The binder covered a surface of a Coffea cystatin domain-containing protein made up of one face of a helix, the loops around it and a short stretch of strand. The binder was a helical minibinder of 94 residues.

Target sequence: MQRARRKDPYADFRQYPTNKLADLDLIHNYIRQIKESDGFDVDVYPGRCFAAVYVPRPEFKEPCQLRTDAIEMSQLALAQFNSDNRDSKGVPYEFQGIERVVSYSCNGEIFLITFQAREAETDDIKTFQAKVFDPPGLDEEEEREVMLVRLKEF

Starting binder sequence: GDDGVEEIYKKYKDEFPPEVREMIEDIDDVVENLDESDEYLDKLIKEVVVSAKEMLDEKDIEFVSKYLLMKMKKKLSKEKYEKFKEKYMKLINQ

Predicted starting complex, target first:
Amino acid sequence: MQRARRKDPYADFRQYPTNKLADLDLIHNYIRQIKESDGFDVDVYPGRCFAAVYVPRPEFKEPCQLRTDAIEMSQLALAQFNSDNRDSKGVPYEFQGIERVVSYSCNGEIFLITFQAREAETDDIKTFQAKVFDPPGLDEEEEREVMLVRLKEF
Amino acid sequence: GDDGVEEIYKKYKDEFPPEVREMIEDIDDVVENLDESDEYLDKLIKEVVVSAKEMLDEKDIEFVSKYLLMKMKKKLSKEKYEKFKEKYMKLINQ
């Protein structure tokens, strides 16, 4: 069964003429955000410009399919993190909510999610980053893949 | 001979990083209805150079540069193309 359709990350920007070039200062700031945060902390989008692959997805803040999917992928990533740290006597974390979603298309979609989780023993809230591949849903054997999950460094 | 770059991209498209794929497709879009004014071409050079140098490694910069010049050679007059190429190569090699 195919998953419910999400909005194409580039849909709002493809309807503008390609011959209108973006502001260079905005492009520099956008690229700097990507490089400094490994793509997780991108809060501007320059419109159509070369290599503007990473798209901030503020629609996660309201009920929609993207929000549902981002929560599921965050929970998948957190479960992997908890499982990976069980042998080190690490305390499990419980998902709290999403702080930021960035995505890009790649025969499917890759999500870069910043989310909070509560440390079970201390009730401390920690920030996590997860990179998750969400396949296009044409092959029923393809599953979501957690490519990275980690505590965010400040 | 620059036509091999387009054939390489088409054949190996899925093996390219997303940044390279997006740049190639952006180049194709811009060239489709290219504004040939000097003001537009100068700004285009700057945008491609900034994006390529900040987002791509050296081998991918080389590939994108060859692709851009191939497309511009087909679209621009010989005199405009040589002017474009000279300006582009100066900036991308800085």
């Amino acid at each position: 069964m195919q998953r419910a359709r999400r909005k194409d990350p580039y849909a709002d920007f493809r309807q503008y003429p390609t011959n209108k070039l973006a502001d260079l200062d905005l492009i520099h700031n956008y690229i700097r955000q990507i490089k400094e945060s490994d793509g997780f902390d991108v809060d501007v989008y320059p419109g159509r410009c070369f290599a503007a692959v990473y798209v901030p997805r503020p629609e996660f803040k309201e009920p929609c399919q993207l929000r549902t999917d981002a929560i599921e992928m965050s929970q998948l990533a957190l479960a992997q993190f908890n499982s990976d740290n069980r042998d080190s006597k690490g305390v499990p974390y419980e998902f709290q909510g999403i702080e930021r979603v960035v995505s890009y298309s790649c025969n499917g979609e890759i999500f870069l999610i910043t989310f909070q989780a509560r440390e079970a023993e201390t009730d401390d809230i920690k920030t996590f980053q997860a990179k998750v591949f969400d396949p296009p849903g044409l092959d029923e054997e393809e599953e979501r893949e957690v490519m990275l999950v980690r505590l965010k460094e400040f | 001979g620059d036509d091999g770059v387009e054939e390489i991209y088409k054949k190996y498209k899925d093996e390219f990083p997303p940044e390279v794929r997006e740049m190639i497709e952006d180049i194709d879009d811009v060239v489709e209805n290219l504004d040939e004014s000097d003001e537009y071409l100068d700004k285009l050079i700057k945008e491609v150079v900034v994006s390529a140098k900040e987002m791509l490694d050296e081998k991918d910069i080389e590939f994108v540069s060859k692709y851009l010049l191939m497309k511009m050679k087909k679209k621009l007059s010989k005199e405009k193309y040589e002017k474009f190429k000279e300006k582009y190569m100066k900036l991308i090699n800085q």

At the outset, binder helix 2 lay along the target loop carrying Phe50 and Ala51, while helix 3 reached from target Leu21 to Ile31 and Lys35. All structures here were models, and all effects on binding were predicted from them, not measured. Each design mutated the working design, meaning the best one so far, and was compared with it.

The first design was R21H/V30L/L44N. Binder Leu44 had packed against target Leu21 and Phe50, while Arg21 and Val30 had only grazed the target. After these mutations, the binder was predicted to hold on more loosely than the working design. No reliable pose emerged. A polar asparagine would suit those hydrophobic partners poorly, though its effect was not isolated.

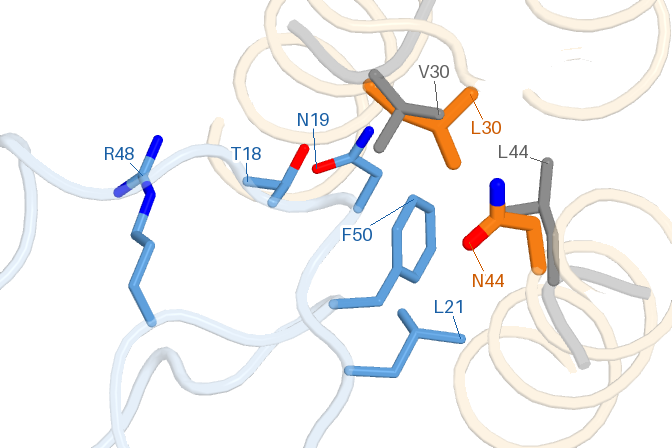
L44N and V30L near target Leu21, Arg48 and Phe50, with old side chains in gray, new ones in orange and target residues in blue. Only one of the repeated predictions is pictured each time, with dashes for its possible hydrogen bonds; the discussion ignores those that don't recur across predictions.

In E19N/K43S/V50T, binder Glu19 had skimmed target Ala51, Val53 and Tyr54, Lys43 had rested on target Leu21, and Val50 on target His28. Interaction was predicted to be disfavoured, and the complex could not be modelled with confidence. Shortening Lys43 or making position 50 polar may have cost some packing.

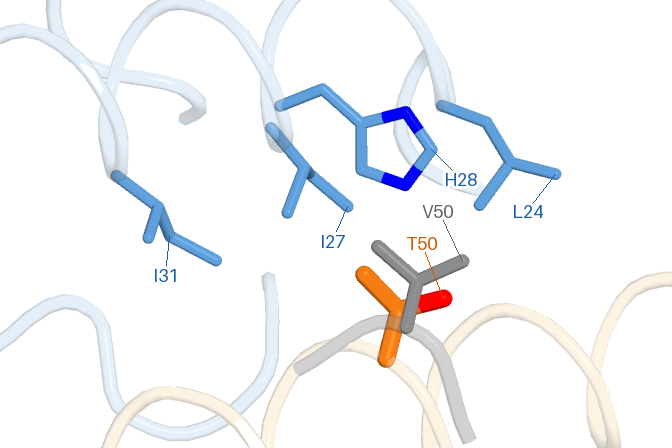
V50T beside target Leu24, Ile27, His28 and Ile31.

P18N/Y40L changed binder Pro18, which lay against target Tyr104, and Tyr40, which covered target Asn19 and Leu21. Predicted binding went down, with no dependable pose. Both mutations removed a ring, so flat packing surfaces may have been missed.

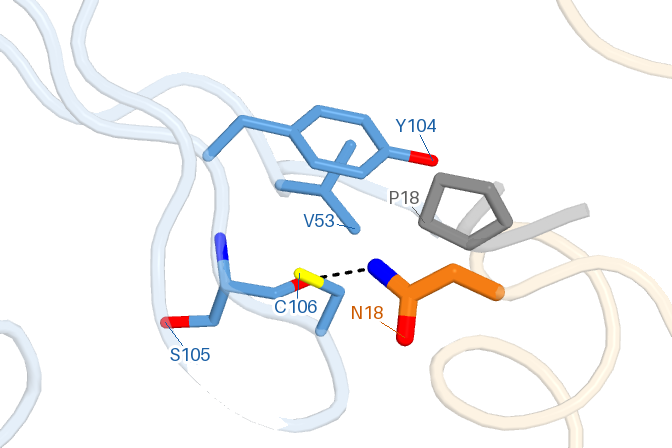
P18N near target Val53, Tyr104, Ser105 and Cys106.

M23L/S51N altered two neighbours of target Phe50. Binder Met23 had packed on it and on target Ala51, and Ser51 had touched it and hydrogen-bonded to its backbone. The variant lost predicted affinity, and its placement was uncertain. A branched leucine or a larger asparagine might have crowded this spot.

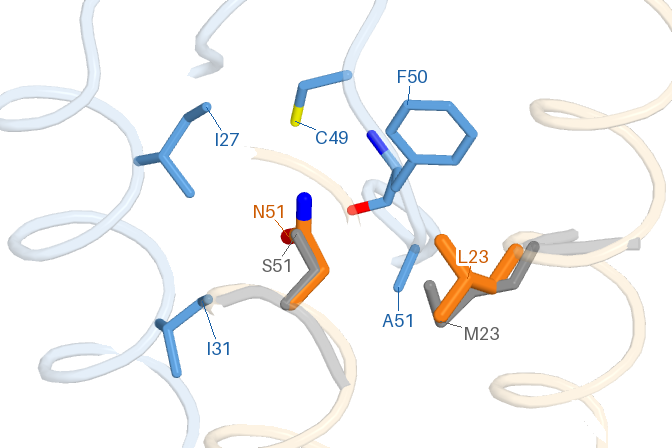
S51N and M23L, laid onto the earlier design's pose, near target Cys49, Phe50 and Ala51.

K43Y alone replaced the binder lysine lying on target Leu21. The binder was expected to grip less tightly than the working design. With no trustworthy pose the cause stayed open, though a rigid ring may fit here less easily than a flexible chain.

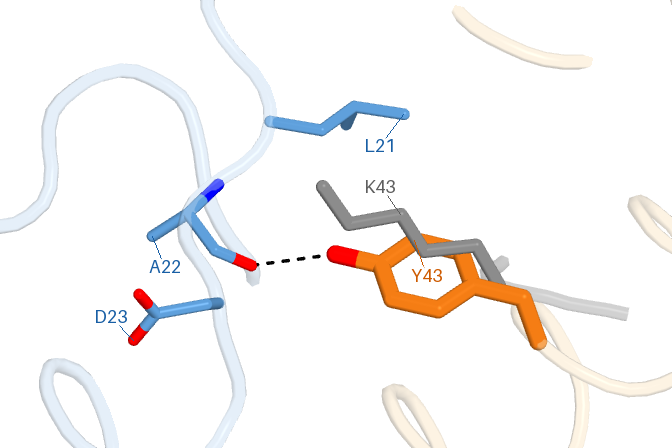
K43Y beside target Leu21, Ala22 and Asp23.

In R21F/V50S/E54W, binder Arg21 had brushed target Ser105 and Cys106, Val50 had touched target His28, and Glu54 had packed on target Ile31 while forming a salt bridge with Lys35. The prediction disfavoured this variant, which also lacked a convincing pose. Tryptophan could not have kept the salt bridge, one possible cost among several.

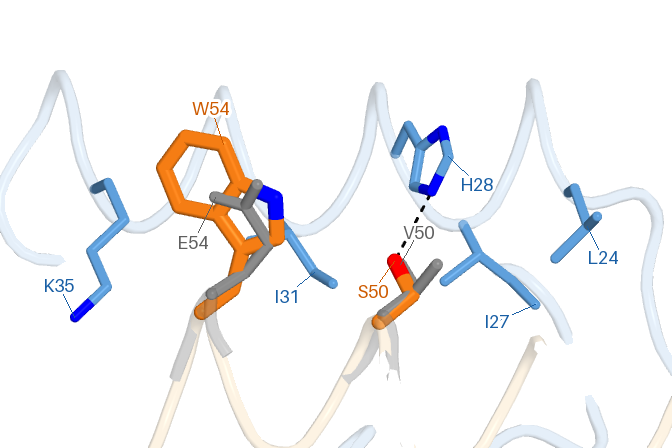
E54W and V50S near target His28, Ile31 and Lys35.

E22K/D60Y changed binder Glu22, which packed on target Ala51 and Val53, and Asp60, which had no lasting target contact. Predicted binding went up, and this became the working design. Lys22 kept Val53, reached target Tyr10 and hydrogen-bonded to the backbone of target Cys49, while Tyr60 stayed clear of the interface. Lysine's long chain plausibly suited this patch, although the two mutations were not tested separately.

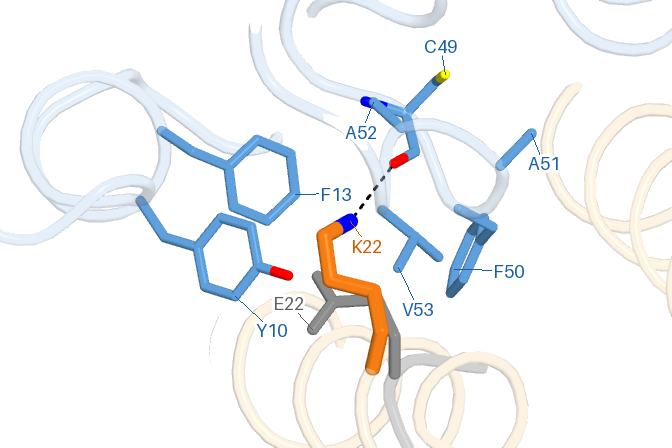
E22K among target Tyr10, Cys49, Ala51 and Val53.

E47N shortened a binder glutamate that had packed on target Ile27, Cys49 and Phe50 and hydrogen-bonded to the backbones of Ala22 and Phe50. The variant gained a great deal of predicted affinity and was carried forward. Asn47 kept the Ala22 bond and the packing on Ile27 and Phe50. Binder Asp26 and Asp29 now packed on target Arg48, and Asp26 bonded to the Phe50 backbone, though Lys22 lost its bond to Cys49. Taking a charge out of a largely hydrophobic site probably let the helices settle better.

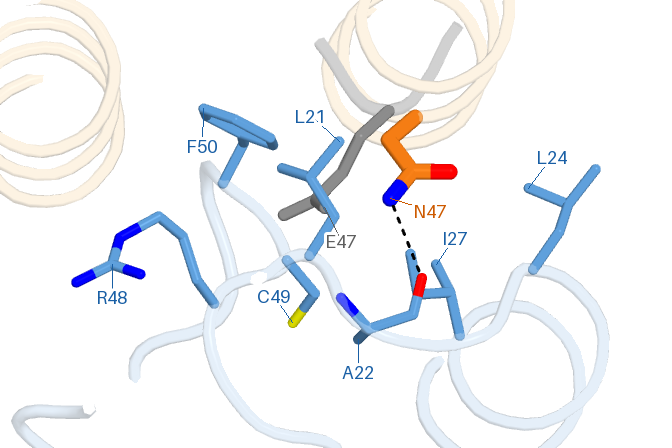
E47N near target Ala22, Ile27, Arg48 and Phe50.

In E19Y/V50Q, binder Glu19 had been packing on target Ala51 and Val53, and Val50 on target Leu24 and His28. The modelled hold was far looser than the working design's. Tyr19 scarcely reached its partners, Gln50 lost His28, and the backbone bonds made by binder Asp26 and Asn47 disappeared. Either larger side chain may have pushed the binder out of position.

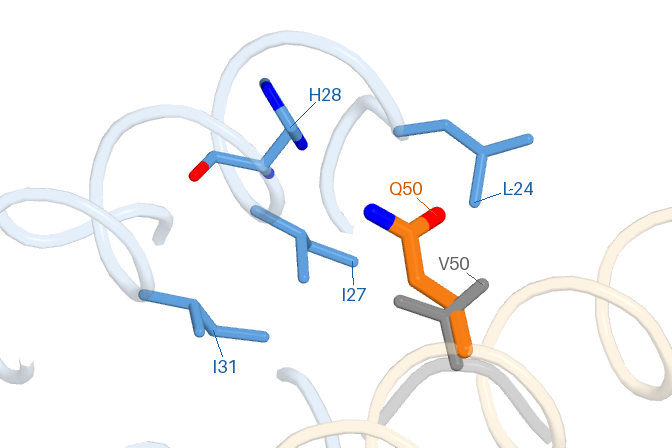
V50Q beside target Leu24, Ile27, His28 and Ile31.

K43R/N47G changed the binder lysine on target Leu21 and the asparagine bonded to target Ala22. Interaction was predicted to be essentially unaffected, so the working design stood. Arg43 kept the packing and added a bond to the Leu21 backbone, Gly47 made little contact, and binder Asp26 lost its salt bridge to target Arg48. Arginine may have compensated for glycine, or the earlier gain at position 47 may have come mostly from removing glutamate.

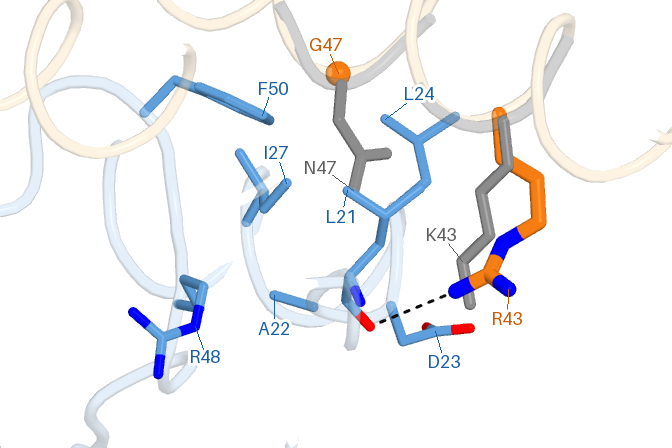
N47G and K43R near target Leu21, Ala22, Ile27 and Phe50.

In D26L/E54D/L56Y, binder Asp26 had paired with target Arg48 and bonded to the Phe50 backbone, Glu54 had paired with target Lys35, and Leu56 had made no steady contact. Computed binding fell sharply. Asp54 kept its salt bridge and Tyr56 stayed off the target. Leu26 packed on target Arg48, Cys49 and Phe50 but made neither polar interaction, and binder Asp29 and Val30 lost contacts too. That made D26L the likeliest cause.

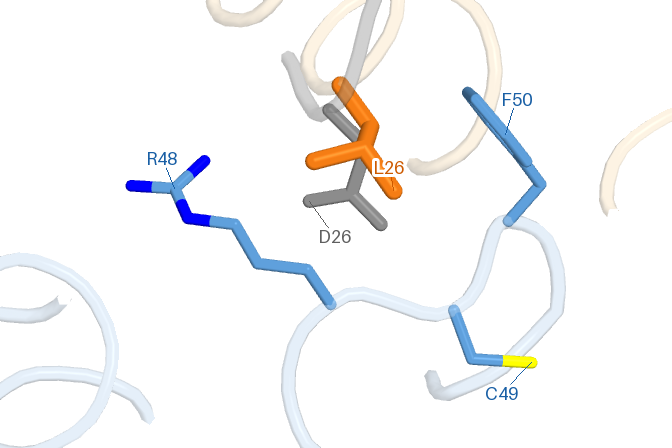
D26L against target Arg48, Cys49 and Phe50.

V30D replaced a binder valine that by now packed on target Phe50. The variant lost much of its predicted affinity. Asp30 formed a salt bridge with target Arg48 but left Phe50, and binder Asp26 lost both its Arg48 pairing and its backbone bond. The new acid apparently competed for the arginine while giving up hydrophobic packing.

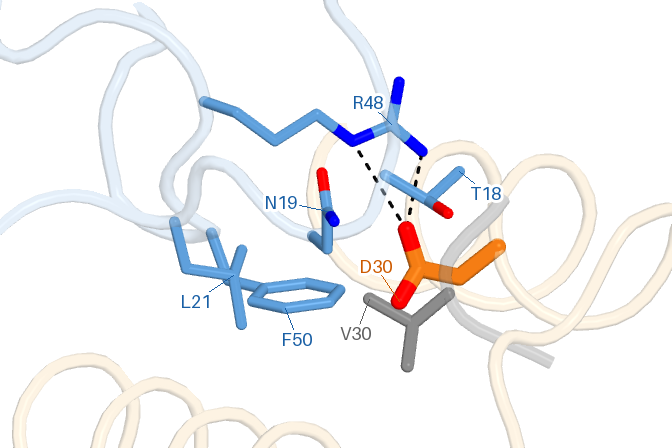
V30D near target Leu21, Arg48 and Phe50.

Y88F removed a hydroxyl in binder helix 5, at a position with no stable target contact. The binder was predicted to hold on about as tightly as before, and the mutation was not kept. Phe88 also stayed away from the target, which probably explained the indifference.

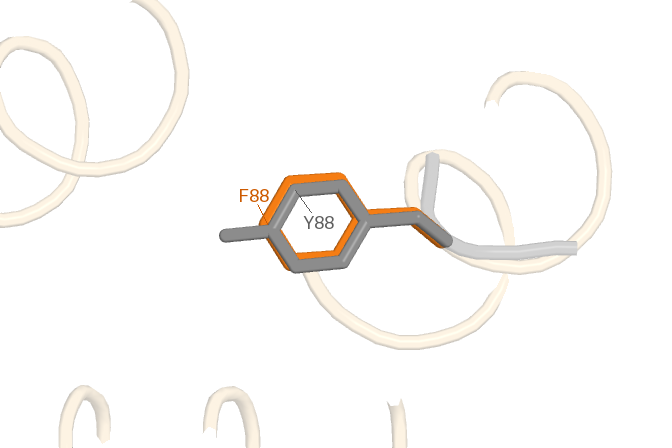
Y88F, with no target residue close enough to be drawn.

V5L/E19N/E58K changed binder Glu19, on target Ala51 and Val53, along with Val5 and Glu58, both off the interface. Interaction was predicted to be favoured, and all three mutations entered the working design. Asn19 kept the same partners, Leu5 and Lys58 made no steady contact, and binder Met55 gained target Tyr30. A neutral residue may have suited that nonpolar patch, but E19N was never tested alone and had also appeared in an earlier losing combination.

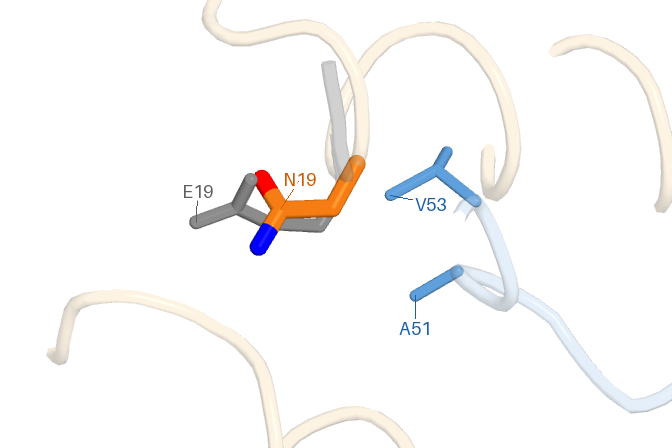
E19N beside target Ala51 and Val53.

In L5I/N19E/K22H, binder Leu5 had been clear of the target, Asn19 had packed on target Ala51 and Val53, and Lys22 on those and Tyr10. Predicted binding dropped, and the working design stayed. Glu19 made only glancing contact, while His22 kept Tyr10 and Val53 and traded Ala51 for Ala52, bonding to its backbone. Binder Met55 lost target Tyr30, and Pro18 lost target Cys106. The new bond seemingly did not offset the weaker packing.

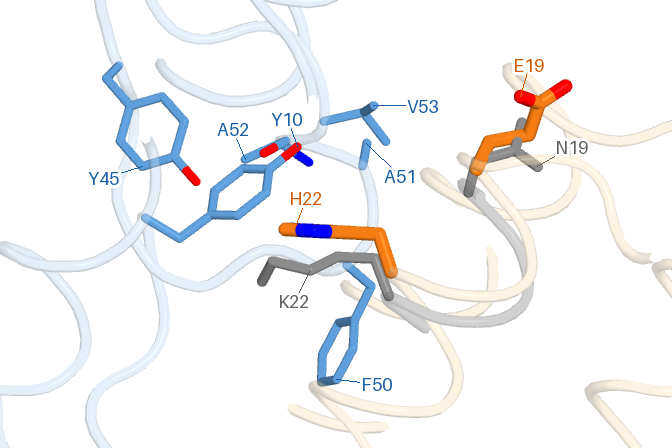
K22H and N19E near target Tyr10, Ala51, Ala52 and Val53.

K22F/M23F/K73R changed binder Lys22, on target Tyr10, Ala51 and Val53, Met23, on target Phe50 and Ala51, and the non-contacting Lys73. The variant lost affinity in the prediction and was not kept. Binder positions 19, 22 and 23 all let go of Ala51, and Met55 lost target Tyr30, while Arg73 stayed off the interface. Two rigid rings probably followed this loop less closely than flexible chains had.

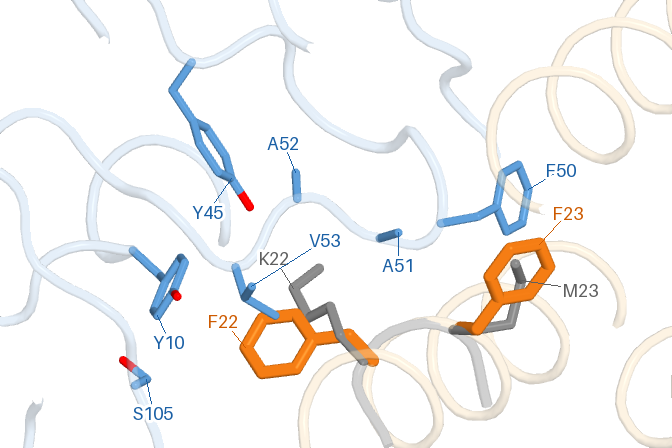
K22F and M23F near target Tyr10, Phe50, Ala51 and Val53.

The best design overall was the one produced by V5L/E19N/E58K. It carried V5L/E19N/E22K/E47N/E58K/D60Y relative to the start, had a confidently modelled interface and was predicted to bind far better.

Final binder sequence: GDDGLEEIYKKYKDEFPPNVRKMIEDIDDVVENLDESDEYLDKLIKNVVVSAKEMLDKKYIEFVSKYLLMKMKKKLSKEKYEKFKEKYMKLINQ

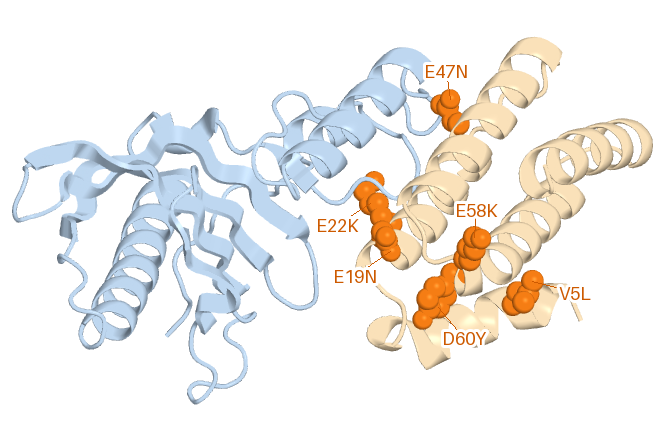
The whole final complex, with the target in pale blue, the binder in pale orange and side chains that differ from the start as orange spheres.

The predictions favoured a binder that enclosed target Phe50 with hydrophobic Met23, Ile27, Val30, Leu44 and Val48, alongside a small Ser51 bonded to the loop backbone. They favoured an acid at binder position 26 to engage target Arg48 and the Phe50 backbone, supported by Asp29. The clearest single gain came from a short, neutral residue at binder position 47. With less certainty, they favoured a long, flexible lysine at 22 and an asparagine at 19, against target Ala51 and Val53.

Around that centre, the best model kept binder Tyr40 and Lys43 on target Leu21, Pro18 on target Tyr104, Val50 on target Leu24 and His28, Met55 on target Tyr30 and Ile31, and Glu54 paired with target Lys35. Single mutations argued against an acid at binder position 30, glutamate at 47 and tyrosine at 43. Combined mutations suggested also avoiding aromatic rings at 19, 22 and 23, polar replacements for Val50 and Leu44, and a hydrophobic residue in place of Asp26.